Designing a nanobody against a Novispirillum itersonii proteophosphoglycan

The surface this nanobody covered on the proteophosphoglycan of Novispirillum itersonii was a largely hydrophobic patch formed by a helix and neighbouring strands, bordered by an arginine-bearing loop. All structures and outcomes here were computed rather than measured, with each swap judged by how a predictive model rated the interface.

Target sequence (possibly one domain of the protein): MTQQTDTGVVPSGQGSGSLEGGEAAAFSRLVRTECGDLGLSIDRDGQWFYQNSPIRRIGLVRLFASVLSRDSDGQHWMTTPIEHGTVRVEDVAFVGVGLEITGNGRDRVVTVRTNLDDTVTLGPDHPLRVVERDADGHPALYVPVRKGLEARLNRPVAYDLMVLALDAEDPHPEGVDEMMIGFWSGGQYFCLGTVSDGTDGGGGQ

Starting nanobody: DVQLVESGGGLVQPGGSLRLSCAASESIFRSYAMAWYRQGPGEQRELVAVILNPGFQFYADSVKGRFTISRDNAKNMVYLLMSNLRPEDTAVYYCNREDDEPWGQGTQVTVSS

Numbering runs sequentially along each chain and follows no antibody scheme. At the start, the binder's Leu47, Val50 and Phe58 lay against the target helix carrying Leu60, Leu63, Phe64 and Val67. Binder Leu52 sat among target Leu40, Tyr50 and Phe64, binder Phe56 reached across to the strands, and CDR3 met the target loop from Ile55 to Arg57. Each candidate was built on the best design so far, which I call the template.

The first candidate, E98D in CDR3, scored far above the starting design. Glu98 had rested against target Ile55. Asp98 kept that contact and added a backbone-to-backbone hydrogen bond with target Arg56, and the pose shifted. The charge was unchanged, so the shorter side chain probably helped by letting the two main chains settle together. Asp98 went into the template.

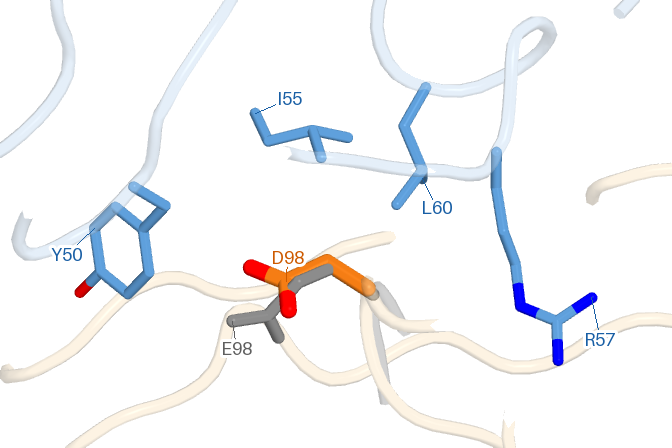
E98D near target Tyr50, Ile55, Arg57 and Leu60, with the old side chain gray, the new one orange and target residues blue. These views use one predicted model apiece and draw its polar contacts as dashes; the text goes by what most predictions agree on, which may be fewer bonds.

F58W in CDR2 scored level with the template, which stayed as it was. Phe58 had touched target Leu63, Phe64, Val67, Met78 and Thr80, whereas Trp58 held only Leu63. Binder Leu52 picked up target Leu38, and binder Phe56 let go of target His84. The larger ring bought nothing, though losing so much packing cost surprisingly little.

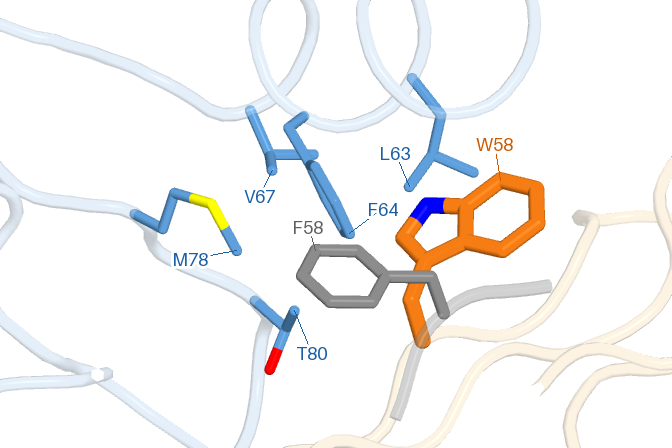
F58W with target Leu63, Phe64, Val67, Met78 and Thr80.

A33P+A35Q+F56L came in far below the template. In CDR1, Pro33 lay on target Tyr50 as alanine had, and Gln35 only grazed the target. Binder Phe56 had spanned target Cys35, Leu38, Met78, Thr80, Glu83 and His84, but leucine reached just Leu38 and Glu83. CDR3 also rearranged its bonds to target Arg57 and lost the one from Asp98 to target Arg56. Losing the broad ring was a plausible cause, but the three swaps could not be separated.

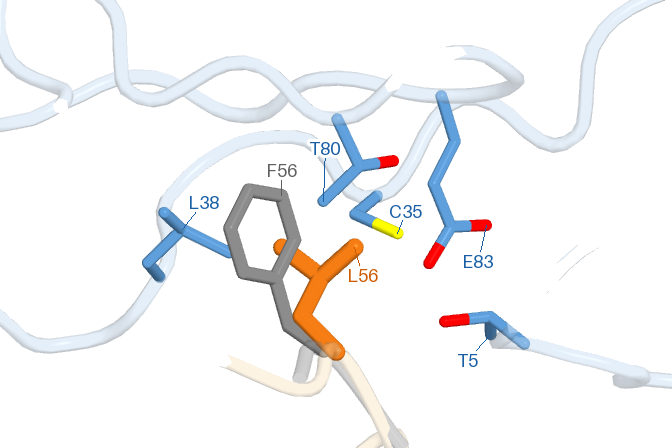
F56L, with the old binder laid onto the new pose, near target Cys35, Leu38, Thr80 and Glu83.

With G55A in CDR2, the candidate scored far below the template. Glycine and alanine both merely brushed target Glu83, yet the pose moved. The binder lost backbone hydrogen bonds from Asn53 to target Tyr50 and from Arg97 to target Arg57, and Phe56 came off target Cys35. That suggested an effect on loop shape, felt well beyond the added methyl group.

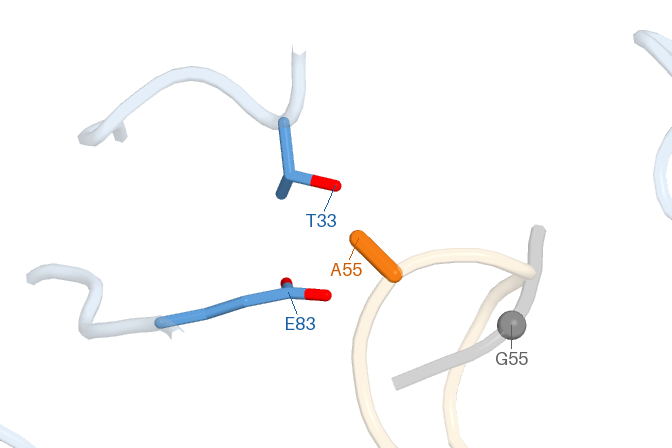
G55A, with the old binder laid onto the new pose, beside target Thr33 and Glu83.

N96S in CDR3 scored about the same as the template and was not kept. Asn96 had leaned on target Arg57, and Ser96 hydrogen-bonded to it instead. Trading one modest interaction for another apparently came out even.

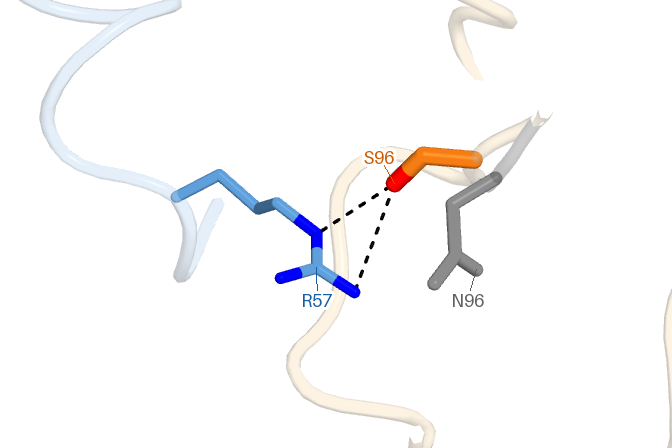
N96S beside target Arg57.

The next candidate, F58V, scored above the template. Val58 kept the helix contacts with target Leu63, Phe64 and Val67 while giving up Met78 and Thr80. A compact, branched side chain may have seated more easily on the helix, although size was no simple guide, since tryptophan had matched phenylalanine. Val58 joined Asp98 in the template.

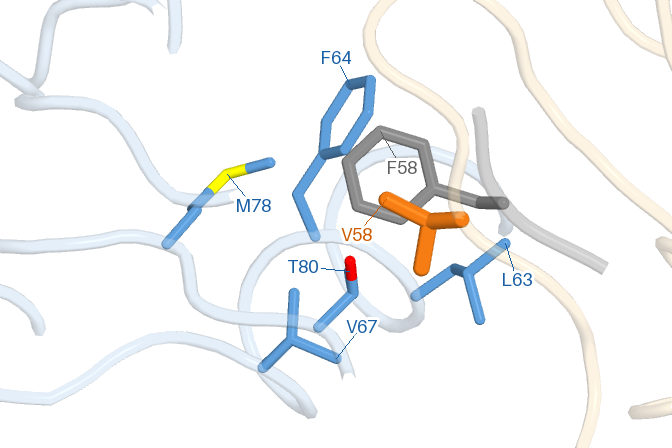
F58V with target Leu63, Phe64, Val67, Met78 and Thr80.

S31G+L52M+Y59A landed below this new template. Binder position 31 stayed at the fringe of target Tyr50 and Gln51, and position 59 at the fringe of target Leu63. Met52 retained leucine's contacts with target Leu40, Tyr50 and Phe64 and added Leu38. The contacts did not explain the drop, and no single swap could be blamed.

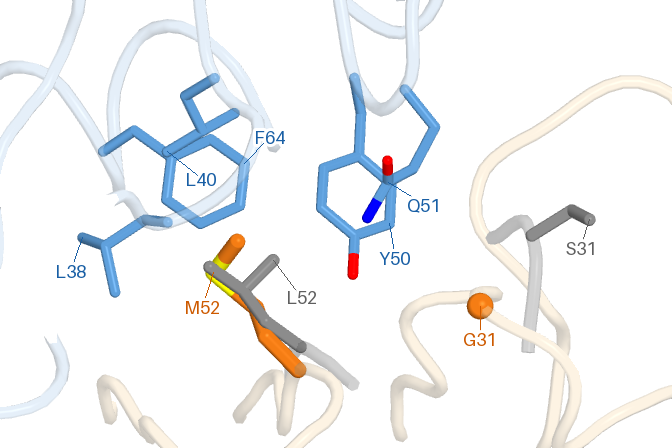
L52M and S31G with target Leu38, Leu40, Tyr50, Gln51 and Phe64.

Y32G in CDR1 scored on a par with the template and was left behind. Tyr32 had only skimmed target Tyr50, as did glycine, though binder Asp98 lost its packing on target Ile55. The ring seemed to contribute little to the interface.

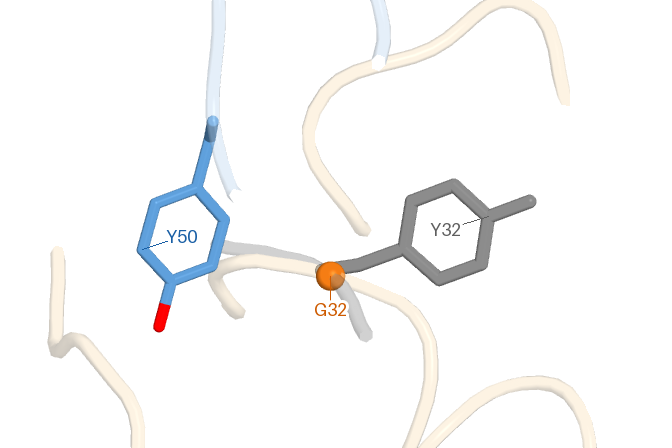
Y32G beside target Tyr50.

N53Y in CDR2 also scored even with the template, so asparagine stayed. Both residues made a backbone hydrogen bond to target Tyr50. A main-chain bond can survive a very different side chain, and the added ring found no new partner.

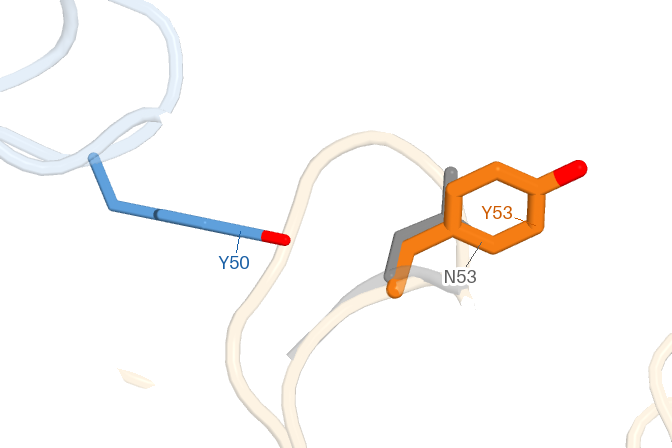
N53Y beside target Tyr50.

L52W fell far below the template. Leu52 had nestled among target Leu40, Tyr50 and Phe64, but with tryptophan the binder could not be placed reliably, leaving no new contacts to read. The likeliest inference was that a rigid double ring did not fit this hydrophobic hollow.

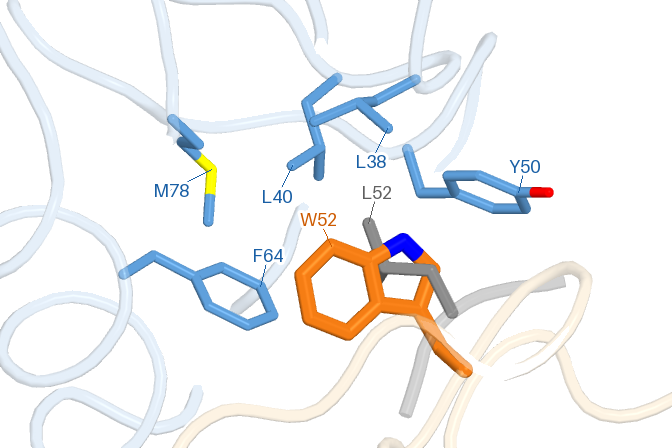
L52W with target Leu38, Leu40, Tyr50, Phe64 and Met78.

The candidate G55S+F56Y+E101L scored below the template. Ser55 stayed marginal to target Glu83, and Leu101 in CDR3 kept the backbone bond that glutamate had made to target Arg57. Tyr56 gained a hydrogen bond to the backbone of target Met78 but lost target Cys35 and His84. The backbone bond to target Tyr50 also passed from binder Asn53 to Leu52. Either CDR2 swap might have disturbed the loop, but none of the three was tested alone.

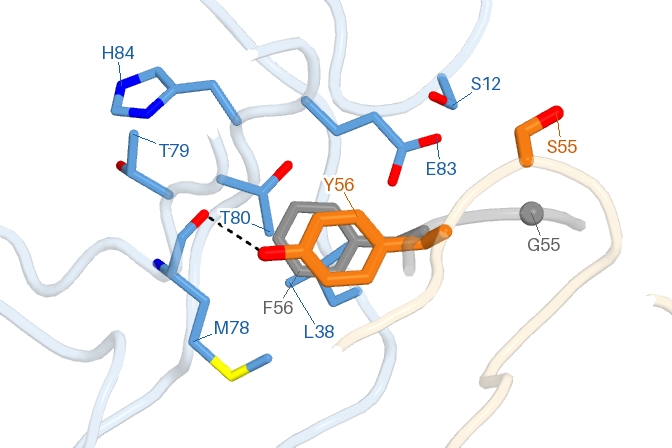
F56Y and G55S near target Leu38, Met78, Thr80, Glu83 and His84.

R30K+V50D+D99G scored far below the template. Lys30, like arginine, hardly reached target Gln51. Asp50 occupied valine's place against target Leu60 and Phe64, putting a charge on a greasy surface, which is usually costly. Gly99 lost aspartate's backbone bond to target Arg57, and the binder's Arg97 bond to that residue and Asp98 bond to target Arg56 went too. New links to target Arg57, a backbone bond from Asp100 and a salt bridge from Glu101, did not compensate. The misplaced charge and the reshaped CDR3 were both reasonable suspects.

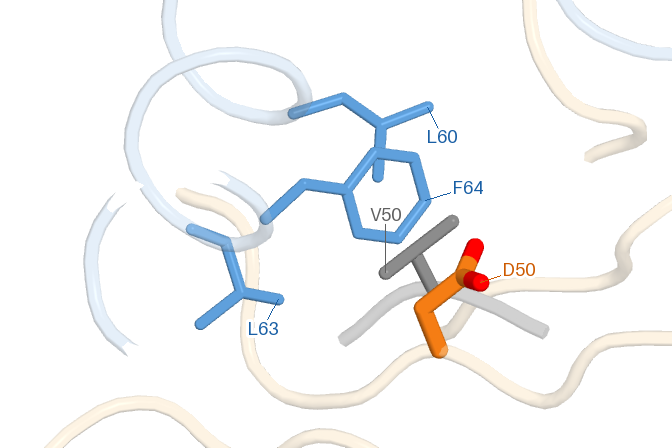
V50D against target Leu60, Leu63 and Phe64.

G55P scored roughly level with the template and was not adopted. Proline made as little contact with target Glu83 as glycine had, and binder Gln57 lost its backbone bond to that residue. Since alanine had fared so badly on an earlier template, this argued against a simple lack of room. Proline may have supported a turn that glycine could also adopt.

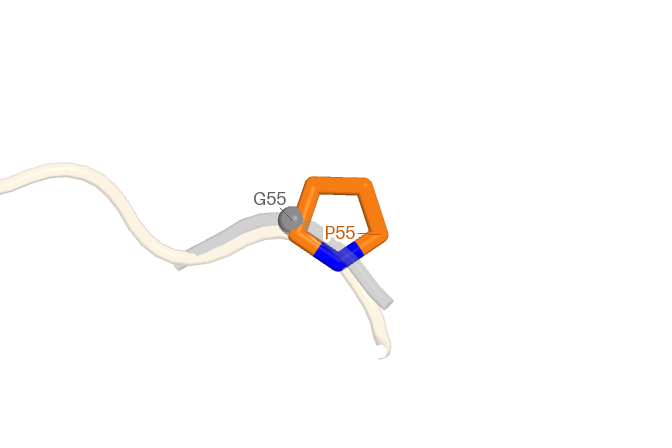
G55P, with no target residue close enough to be drawn.

G55H, at the same position, scored below the template. Histidine too stayed at the edge of target Glu83. Binder Ala33 came off target Tyr50, the backbone bond to that tyrosine moved from Asn53 to Leu52, and Gln57 lost its bond to target Glu83. Position 55 again seemed to act through the placement of its neighbours.

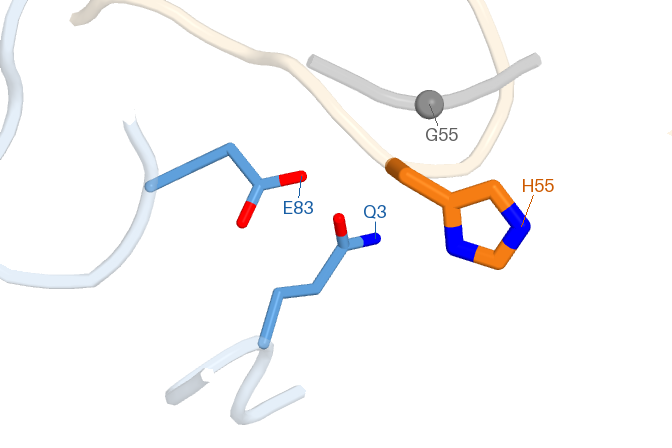
G55H with target Gln3 and Glu83.

L52H ended up far below the template. In place of leucine's packing on target Leu40, Tyr50 and Phe64, there was no trustworthy pose. Histidine is much smaller than tryptophan, so bulk alone could not account for both results. The hollow probably preferred an aliphatic chain to a flat ring with polar nitrogen.

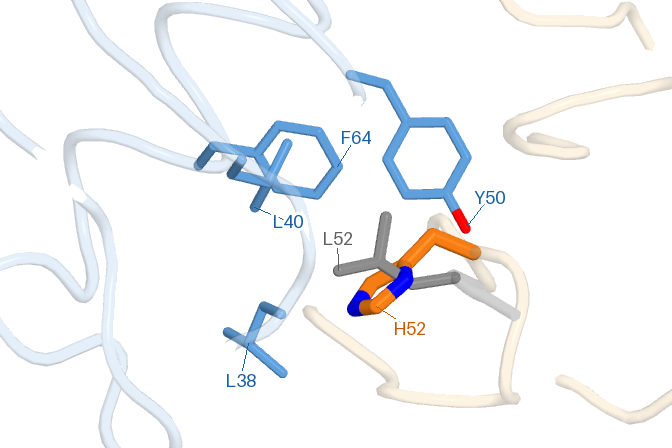
L52H with target Leu38, Leu40, Tyr50 and Phe64.

I28F+N53T+Q57A scored above the template and replaced it. Binder position 28 had no consistent target contact before or after. Ala57 gave up glutamine's backbone bond to target Glu83. Thr53 kept the backbone bond to target Tyr50 and added hydrogen bonds to Tyr50 and Gln51, while binder Arg30 gained a backbone bond to target Gln51. A short hydroxyl-bearing side chain seemed well suited to this polar edge, but the gain belonged to the three swaps together.

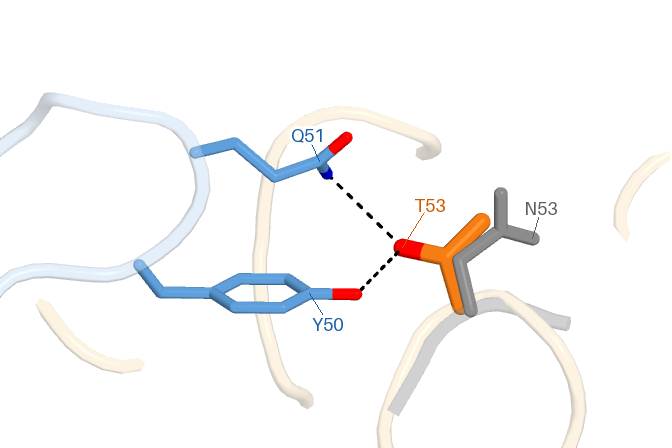
N53T with target Tyr50 and Gln51.

That candidate was the best overall. It carried I28F+N53T+Q57A+F58V+E98D, scored far above the start and had a confidently predicted interface.

Final nanobody: DVQLVESGGGLVQPGGSLRLSCAASESFFRSYAMAWYRQGPGEQRELVAVILTPGFAVYADSVKGRFTISRDNAKNMVYLLMSNLRPEDTAVYYCNRDDDEPWGQGTQVTVSS

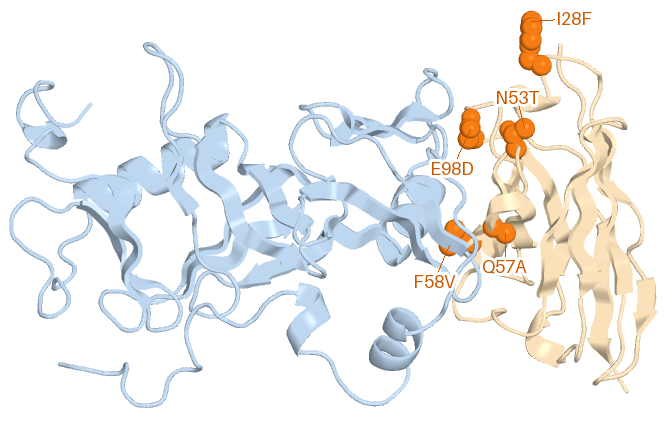
The final complex, with the target pale blue, the binder pale orange and side chains that differ from the start as orange spheres.

Taken together, the predictions favored a hydrophobic centre with hydrogen bonds along its rim. On the binder, that meant Leu47, Val50 and a compact Val58 against the target helix, Leu52 in the hollow lined by target Leu38, Leu40, Tyr50 and Phe64, and Phe56 spread over the strands. At the rim they favored Asp98, within a CDR3 whose backbone bonded to target Arg56 and Arg57, and, less certainly, Thr53 beside target Tyr50 and Gln51. Binder positions 32 and 96 tolerated the swaps tried.

The predictions most clearly disfavored tryptophan or histidine at binder position 52, and alanine or histidine at position 55, where glycine or proline served. A charge at position 50, replacements for Phe56 and glycine at position 99 also looked worth avoiding, though those warnings came only from combined swaps.